The target is a DUF6292 domain-containing protein from Actinomycetes.

Target sequence: MVRMDELTVGLAGYVQAVAEQVGVPPEGTEFEVSDTATAYLGLAEGAGRDLMLLWNEVHGWSIAVETDPTEPPVVLAQLGVSLVPPPRAVARFVEDVLAGRRGSDRPAVDDGRDALTARLRPYVRDRD

Starting minibinder sequence: SEEVERYLRRRIEFYERRIEELEEEAEEEGVGEEDMERIRELMYIYRLILKVLEKQLEEERRRQ

This is the structural model for those sequences.
């Protein structure tokens, strides 16, 4: 039996908590922990745009749009401040960007994986 | 919903091709560290998008 590492379990719980706040079902989310930790939520938002909520352990949350998959996504805004803000703060960030309010261009501060694991610990759920 | 299934397959094919192109770009001569970092970040994102699209395609097929 392979034990899941605490970072992976914490990130899974956090991504799910954010997804619940922004109204994204589980099949619209994914995350991965490898040499970097990354997450993606596909926002079901309009007008022929593929709006996405992106997270990684270096920059934190950002919102991007992809209108043509042969071109890189265009980042619309970054949340900044913290790598692991409360899920409600992420939902508010999404609402602000959709309302046309420009977010920060400054990424979150990365304090390393031990700090990240500690920040995600409240989201660790007992799977048993 | 044959139309939704075809749409999802087309999106999957686009991202699969894009990942292959990024892998080729990463192997080219003269690629700098900034370019490698950008390529790596895009490949992480595109792989997650593919996983989501594959889940959505599977769910669509179950409805039929």
């Amino acid at each position: 039996m392979v034990r899941m590492d605490e970072l992976t379990v914490g990130l899974a719980g956090y991504v799910q908590a954010v997804a619940e706040q922004v109204g994204v079902p589980p099949e619209g989310t994914e995350f991965e922990v490898s040499d970097t930790a990354t997450a993606y939520l596909g926002l079901a938002e309009g007008a022929g745009r593929d709006l996405m909520l992106l997270w990684n352990e270096v920059h934190g949350w950002s919102i991007a749009v992809e209108t043509d998959p042969t071109e890189p996504p265009v980042v619309l805004a970054q949340l900044g401040v913290s790598l692991v803000p409360p899920p409600r703060a992420v939902a508010r960030f999404v609402e602000d960007v959709l309302a046309g309010r420009r977010g920060s261009d400054r990424p979150a501060v990365d304090d390393g994986r031990d700090a990240l694991t500690a920040r995600l610990r409240p989201y660790v759920r007992d799977r048993d | 919903s044959e139309e939704v299934e075809r749409y999802l397959r087309r999106r999957i094919e686009f991202y699969e091709r894009r990942i292959e192109e990024l892998e080729e770009e990463a192997e080219e001569e003269g690629v700098g560290e900034e370019d490698m970092e950008r390529i790596r970040e895009l490949m992480y994102i595109y792989r997650l998008i593919l996983k989501v699209l594959e889940k959505q395609l599977e769910e669509e097929r179950r409805r039929q």

Every structure and binding outcome here came from computation, with nothing measured in a lab.

The first mutant, Leu48→Arg in the binder's second helix, was predicted to diminish binding sharply. Leucine had rested against target Glu30, Phe31, Thr38, Ala39 and Tyr40, whereas the mutant could not be placed reliably. That patch of strands probably needed a nonpolar side chain, since burying a charge is costly.

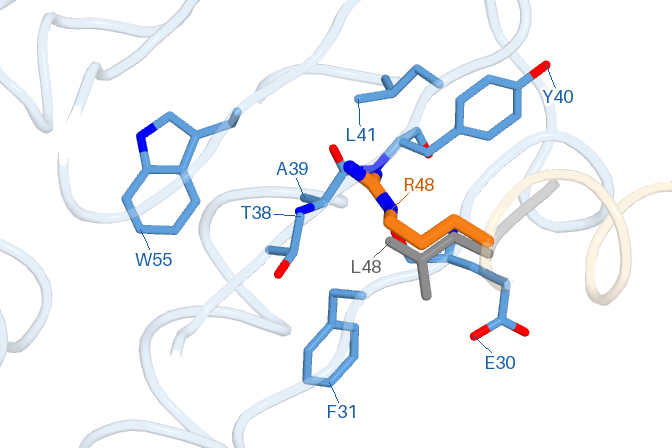
Binder Leu48→Arg is overlaid on the earlier pose, with the old side chain gray, the new one orange and target residues, including Phe31 and Tyr40, blue. Throughout, dashed lines are the polar contacts of just the one model drawn; a bond that most other predictions lack is treated as absent in the text.

Leu48→Tyr also greatly reduced predicted binding. Again no dependable pose emerged, suggesting that a rigid ring with a polar tip could not fit where leucine had.

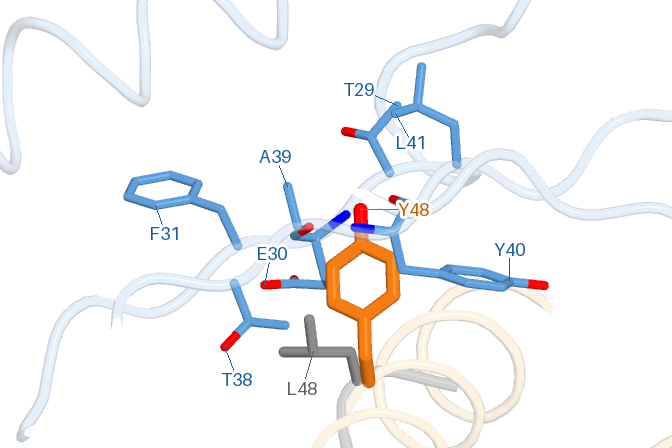
Binder Leu48→Tyr is overlaid on the earlier pose near target Glu30, Phe31 and Tyr40.

Tyr44→Arg, a turn earlier on that helix, improved predicted binding and became the baseline. Tyrosine had hydrogen-bonded to target Asp35 and leaned on Thr36, while arginine only grazed target Glu32, Ser34, Thr36 and Thr38. Binder Leu48 also picked up contact with target Glu32. These contacts hardly explained the gain, though a positive charge may have suited the acidic surroundings.

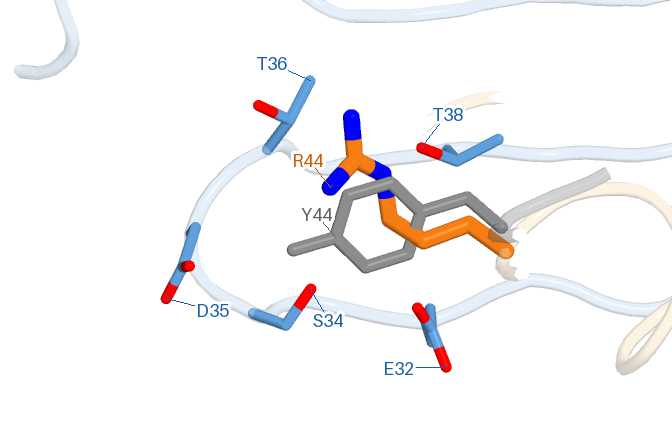
Binder Tyr44→Arg is shown with target Glu32, Asp35 and Thr36.

With Arg18→Tyr/Lys51→Arg/Lys55→Tyr, the modelled interaction got weaker. On the first helix, Tyr18 lost arginine's hydrogen bond to the backbone of target Pro69. On the second, Arg51 gained salt bridges to target Glu30 and Glu32, but Tyr55 gave up lysine's bridge to Glu30 and its bond to the target's Thr29 backbone. The losses may have outweighed the gains.

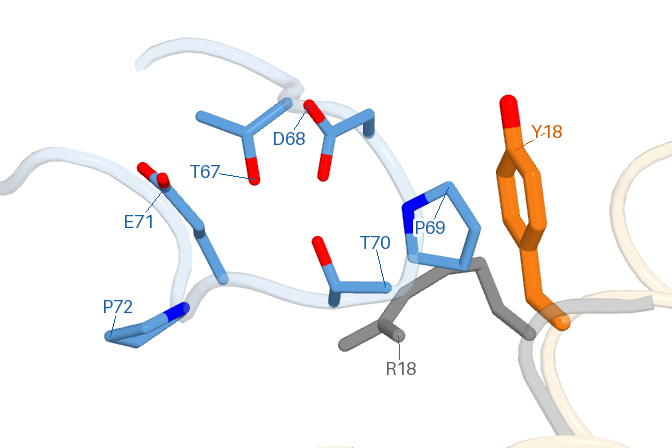
Binder Arg18→Tyr appears beside the target loop from Thr67 to Pro72.

Arg18→Lys left predicted binding essentially unchanged and was not kept. Lysine stayed against target Pro69 while backbone hydrogen bonding moved to Thr67 and Asp68, so this loop seemed to accept either flexible, positive side chain.

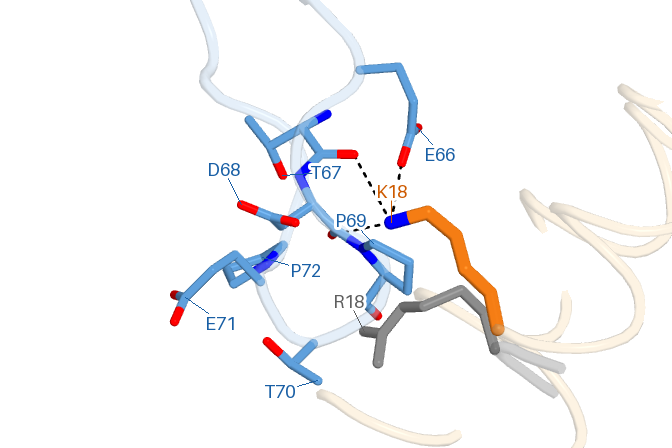
Binder Arg18→Lys is shown with target Thr67, Asp68 and Pro69.

Predicted affinity decreased steeply with Leu42→Ile/Val52→Arg/Lys55→Arg, all on the second helix. Valine had nestled against target Gly28, Thr29, Glu30 and Tyr40; Arg52 hydrogen-bonded to Tyr40 but lost Thr29 and Glu30. Ile42 lost touch with target Pro72, while Arg55 preserved the Glu30 salt bridge. Poor fit at position 52 was a plausible cause, though it was not isolated.

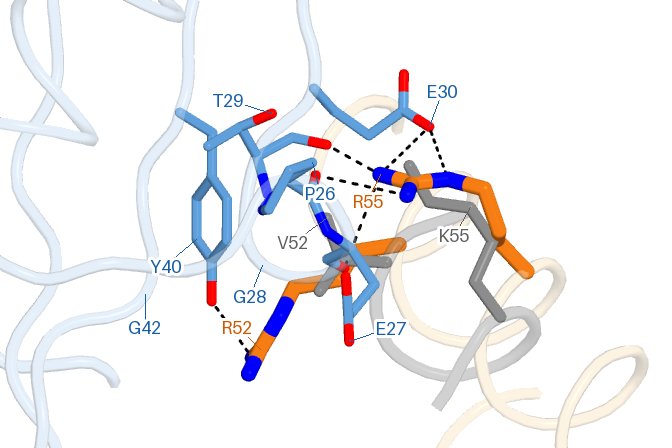
Binder Val52→Arg/Lys55→Arg appears with target Glu27, Gly28, Glu30 and Tyr40.

Glu59→Leu, near the end of the second helix, was predicted to boost binding and joined Arg44 in the baseline. Glutamate had made no lasting contact, whereas leucine settled against target Glu27. Added packing and the removal of a negative charge near another could both have helped, even though binder Ile49 lost contact with target Met52.

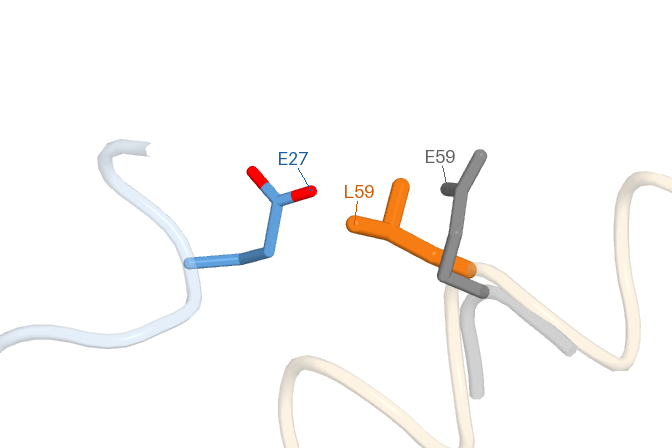
Binder Glu59→Leu is shown beside target Glu27.

On this new baseline, Arg18→Lys made little difference to predicted affinity. Lysine kept the contact with target Pro69 and added hydrogen bonds to the backbone of Asp68 and Glu71. Such bonds compete with water, which may be why they brought no benefit, and Arg18 stayed.

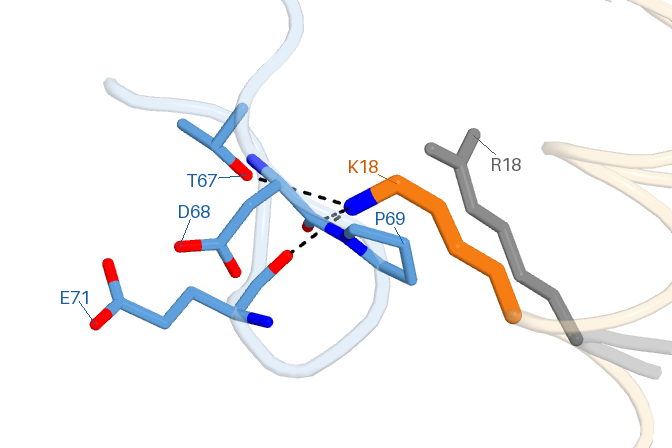
Binder Arg18→Lys appears with target Asp68, Pro69 and Glu71.

Arg18→Lys/Arg44→Tyr/Arg47→Gln made the modelled interaction far weaker. In the baseline, Arg44 had touched target Thr36 and Arg47 had paired with target Glu32; the mutant had no trustworthy pose. Because Lys18 alone was tolerated, suspicion fell on the removal of positive charge from the second helix.

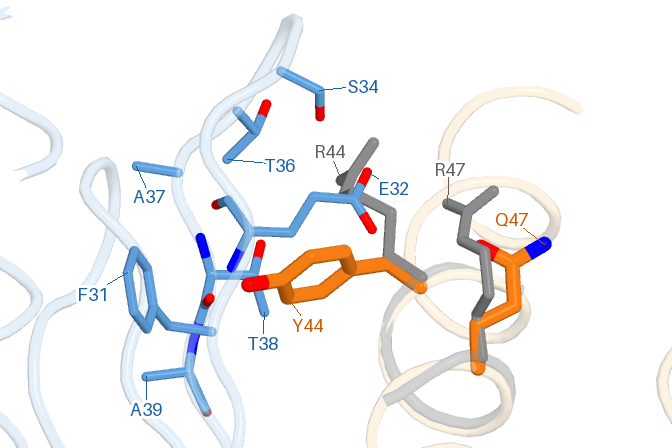
Binder Arg44→Tyr/Arg47→Gln is overlaid on the earlier pose near target Glu32, Ser34 and Thr36.

Val52→Ile reduced predicted binding by a wide margin. Isoleucine touched the same target residues as valine, and the only loss was between binder Leu42 and target Pro73. The contacts left the size of the drop unexplained, although the site may have lacked room for an extra carbon.

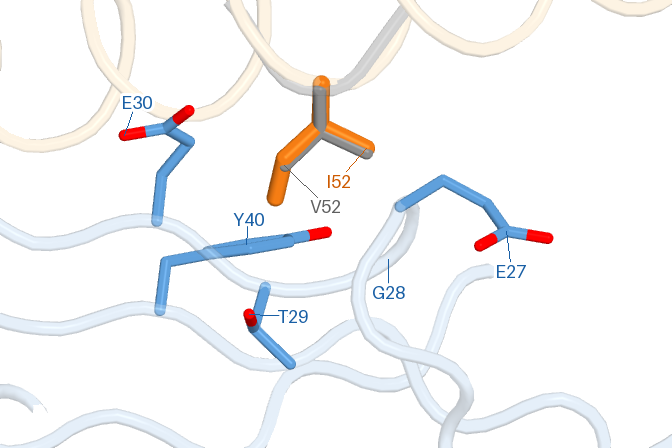
Binder Val52→Ile is shown with target Gly28, Thr29, Glu30 and Tyr40.

Predicted binding held steady with Phe14→His on the first helix, and the baseline stood. Either ring lay against target Pro69, suggesting that this contact did not require phenylalanine's more hydrophobic surface.

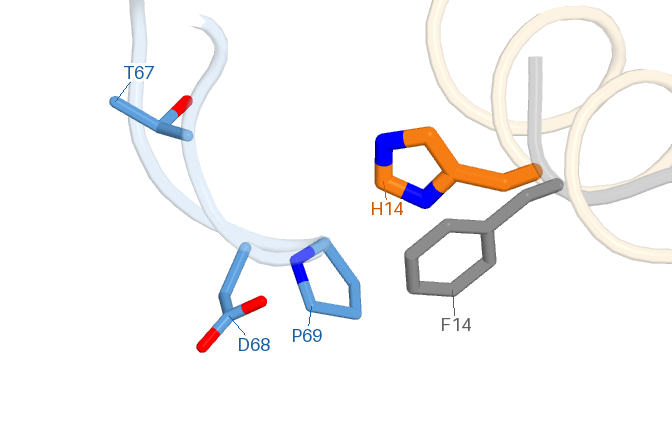
Binder Phe14→His appears beside target Thr67, Asp68 and Pro69.

Tyr7→Glu, early in the first helix, left the modelled interaction about the same and was not adopted. Tyrosine had only brushed target Asp50, and glutamate found no regular partner, so there was apparently little to lose.

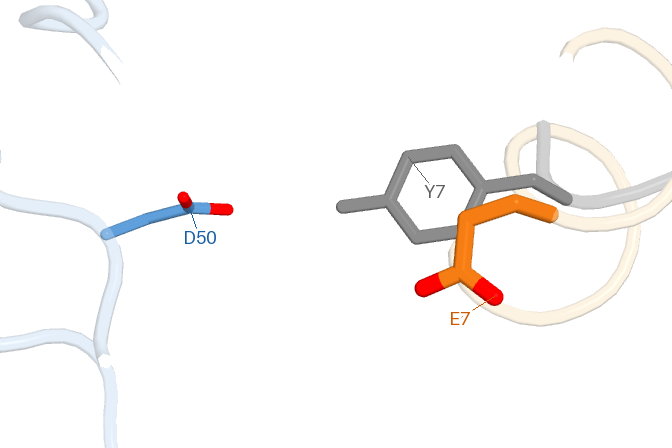
Binder Tyr7→Glu is shown with target Asp50.

Val52→Tyr was predicted to diminish binding severely. The ring reached target Gly42 but lost Thr29 and Glu30. Although the first helix gained contacts, binder Arg47 lost its bridge to target Glu32, and binder Leu42 parted from target Pro73. Like isoleucine and arginine, tyrosine was probably too large for valine's place.

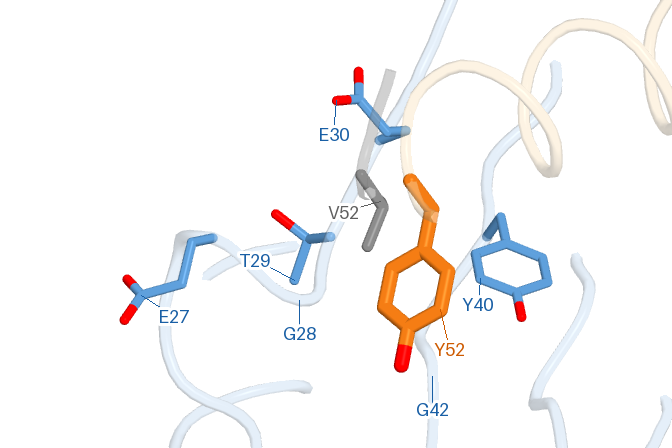
Binder Val52→Tyr appears with target Gly28, Tyr40 and Gly42.

With Phe14→His/Glu21→His/Lys51→Arg, predicted affinity increased, and all three mutations entered the baseline. Lys51 had simply rested on target Glu30; arginine added salt bridges to Glu30 and Glu32 and a hydrogen bond to the Phe31 backbone. His14 hydrogen-bonded to target Glu66, and binder Arg11 switched from Glu66 to target Asp50, which binder Tyr15 also engaged. Position 21 made no stable contact before or after. Arginine's broad, charged tip seemed well matched to the neighbouring glutamates, but no single mutation could be credited.

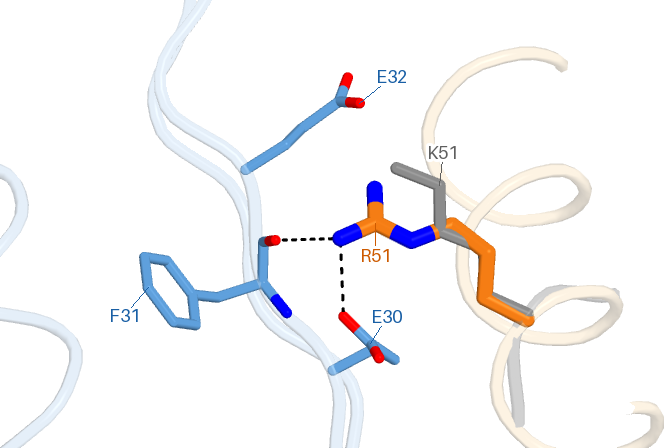
Binder Lys51→Arg is shown with target Glu30, Phe31 and Glu32.

Ile49→Ala, on the second helix, weakened the modelled interaction. Isoleucine had spanned target Tyr40 and Met52, while alanine reached only Tyr40, probably leaving that nonpolar surface less well covered.

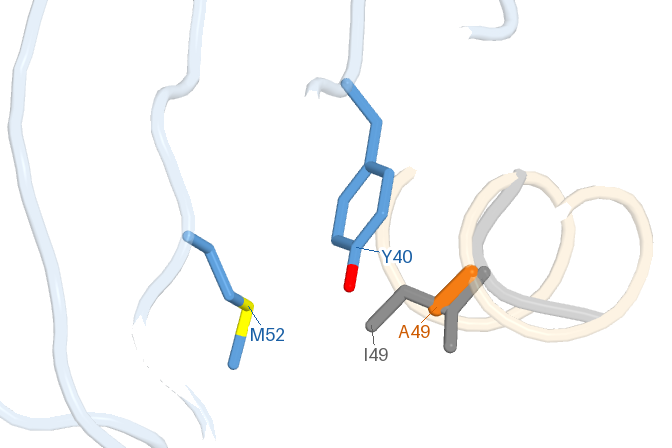
Binder Ile49→Ala appears beside target Tyr40 and Met52.

His14→Ile/Arg44→Ser/Arg51→Tyr brought a large decrease in predicted affinity. In the baseline, His14 had bonded to target Glu66, Arg44 had come to pair with target Asp35, and Arg51 had bridged target Glu30 and Glu32. The mutant could not be positioned with confidence, plausibly because those acids lost their partners together.

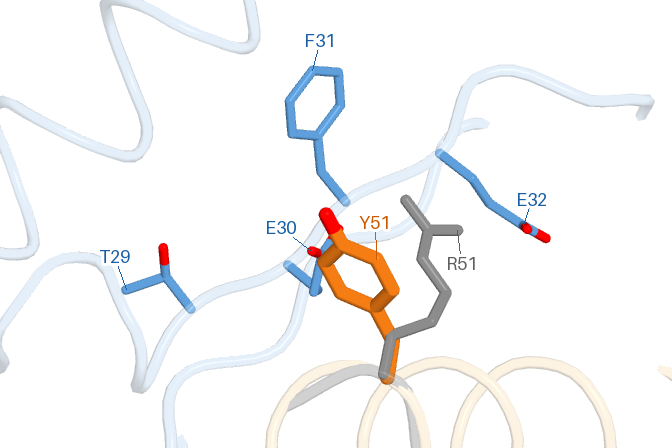
Binder Arg51→Tyr is overlaid on the earlier pose near target Glu30, Phe31 and Glu32.

Predicted binding was much reduced by Arg11→Lys/Leu42→Ala/Leu48→Lys. Lys11 kept the bridge to target Asp50, but Ala42 lost target Pro72, and the binder shifted. Lys48 left leucine's patch and merely skimmed target Val74 and Val75. Given the earlier single mutants, losing Leu48 was the likeliest cause.

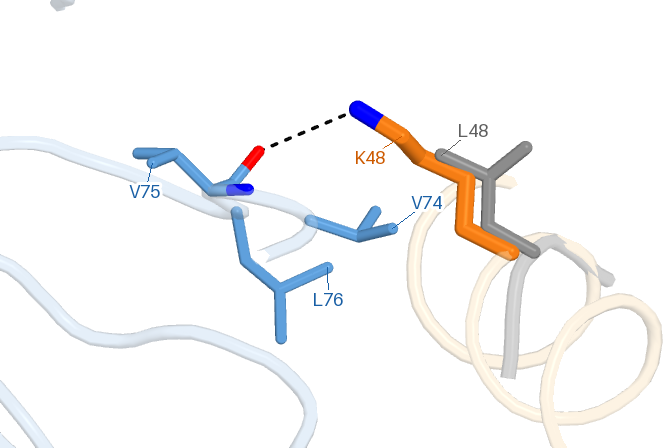
Binder Leu48→Lys is shown near target Val74, Val75 and Leu76, with the old binder overlaid on the new pose.

Tyr46→Trp/Arg51→Lys/Leu59→Arg was predicted to diminish binding. Tyrosine had sat against target Pro73, whereas tryptophan made only glancing contact with that loop. Lys51 lost arginine's salt bridges and backbone bond, and binder Arg47 let go of target Glu32. New bridges, including one from Arg59 to target Glu27, apparently did not compensate.

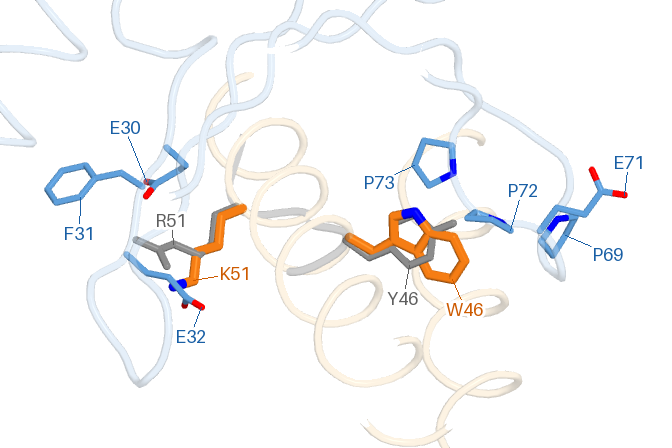
Binder Tyr46→Trp/Arg51→Lys appears with target Glu30, Glu32, Pro69 and Pro73.

The best design overall carried Phe14→His/Glu21→His/Tyr44→Arg/Lys51→Arg/Glu59→Leu. Its predicted binding was greatly improved over the start, and its interface was modelled with confidence.

Final sequence: SEEVERYLRRRIEHYERRIEHLEEEAEEEGVGEEDMERIRELMRIYRLILRVLEKQLELERRRQ

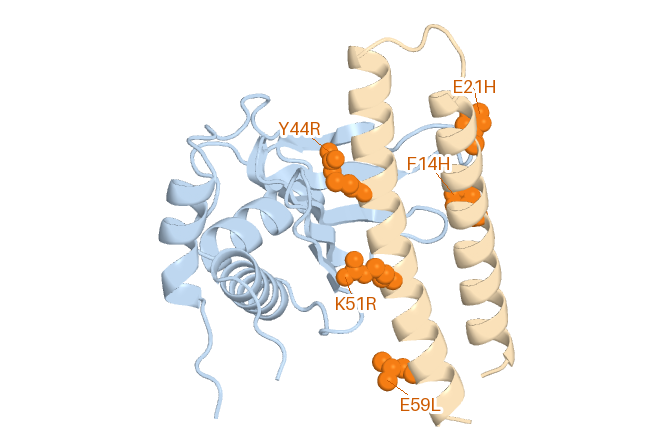
The final complex is shown with the target pale blue, the binder pale orange and the mutated side chains as orange spheres.

Taken together, the predictions favored a closely fitted nonpolar core on the binder's second helix: Leu48 on the target strands around Phe31 and Tyr40, Ile49 reaching target Met52, and a compact Val52 beside target Gly28. Around it, the best design set Leu42 and Tyr46 against target Pro72 and Pro73, and leucine was preferred over glutamate at position 59.

They also favored positive side chains facing the target's acids, with binder Arg44, Arg47, Arg51 and Lys55 meeting target Asp35, Glu32 and Glu30. On the first helix, Arg11, His14 and Tyr15 supplied polar partners for target Asp50 and Glu66, while positions 7, 14 and 18 tolerated some change. The moves to avoid, by these predictions, were a positive charge or tyrosine at 48, anything larger than valine at 52, trimming 49 to alanine, and combinations that stripped the second helix of its salt bridges.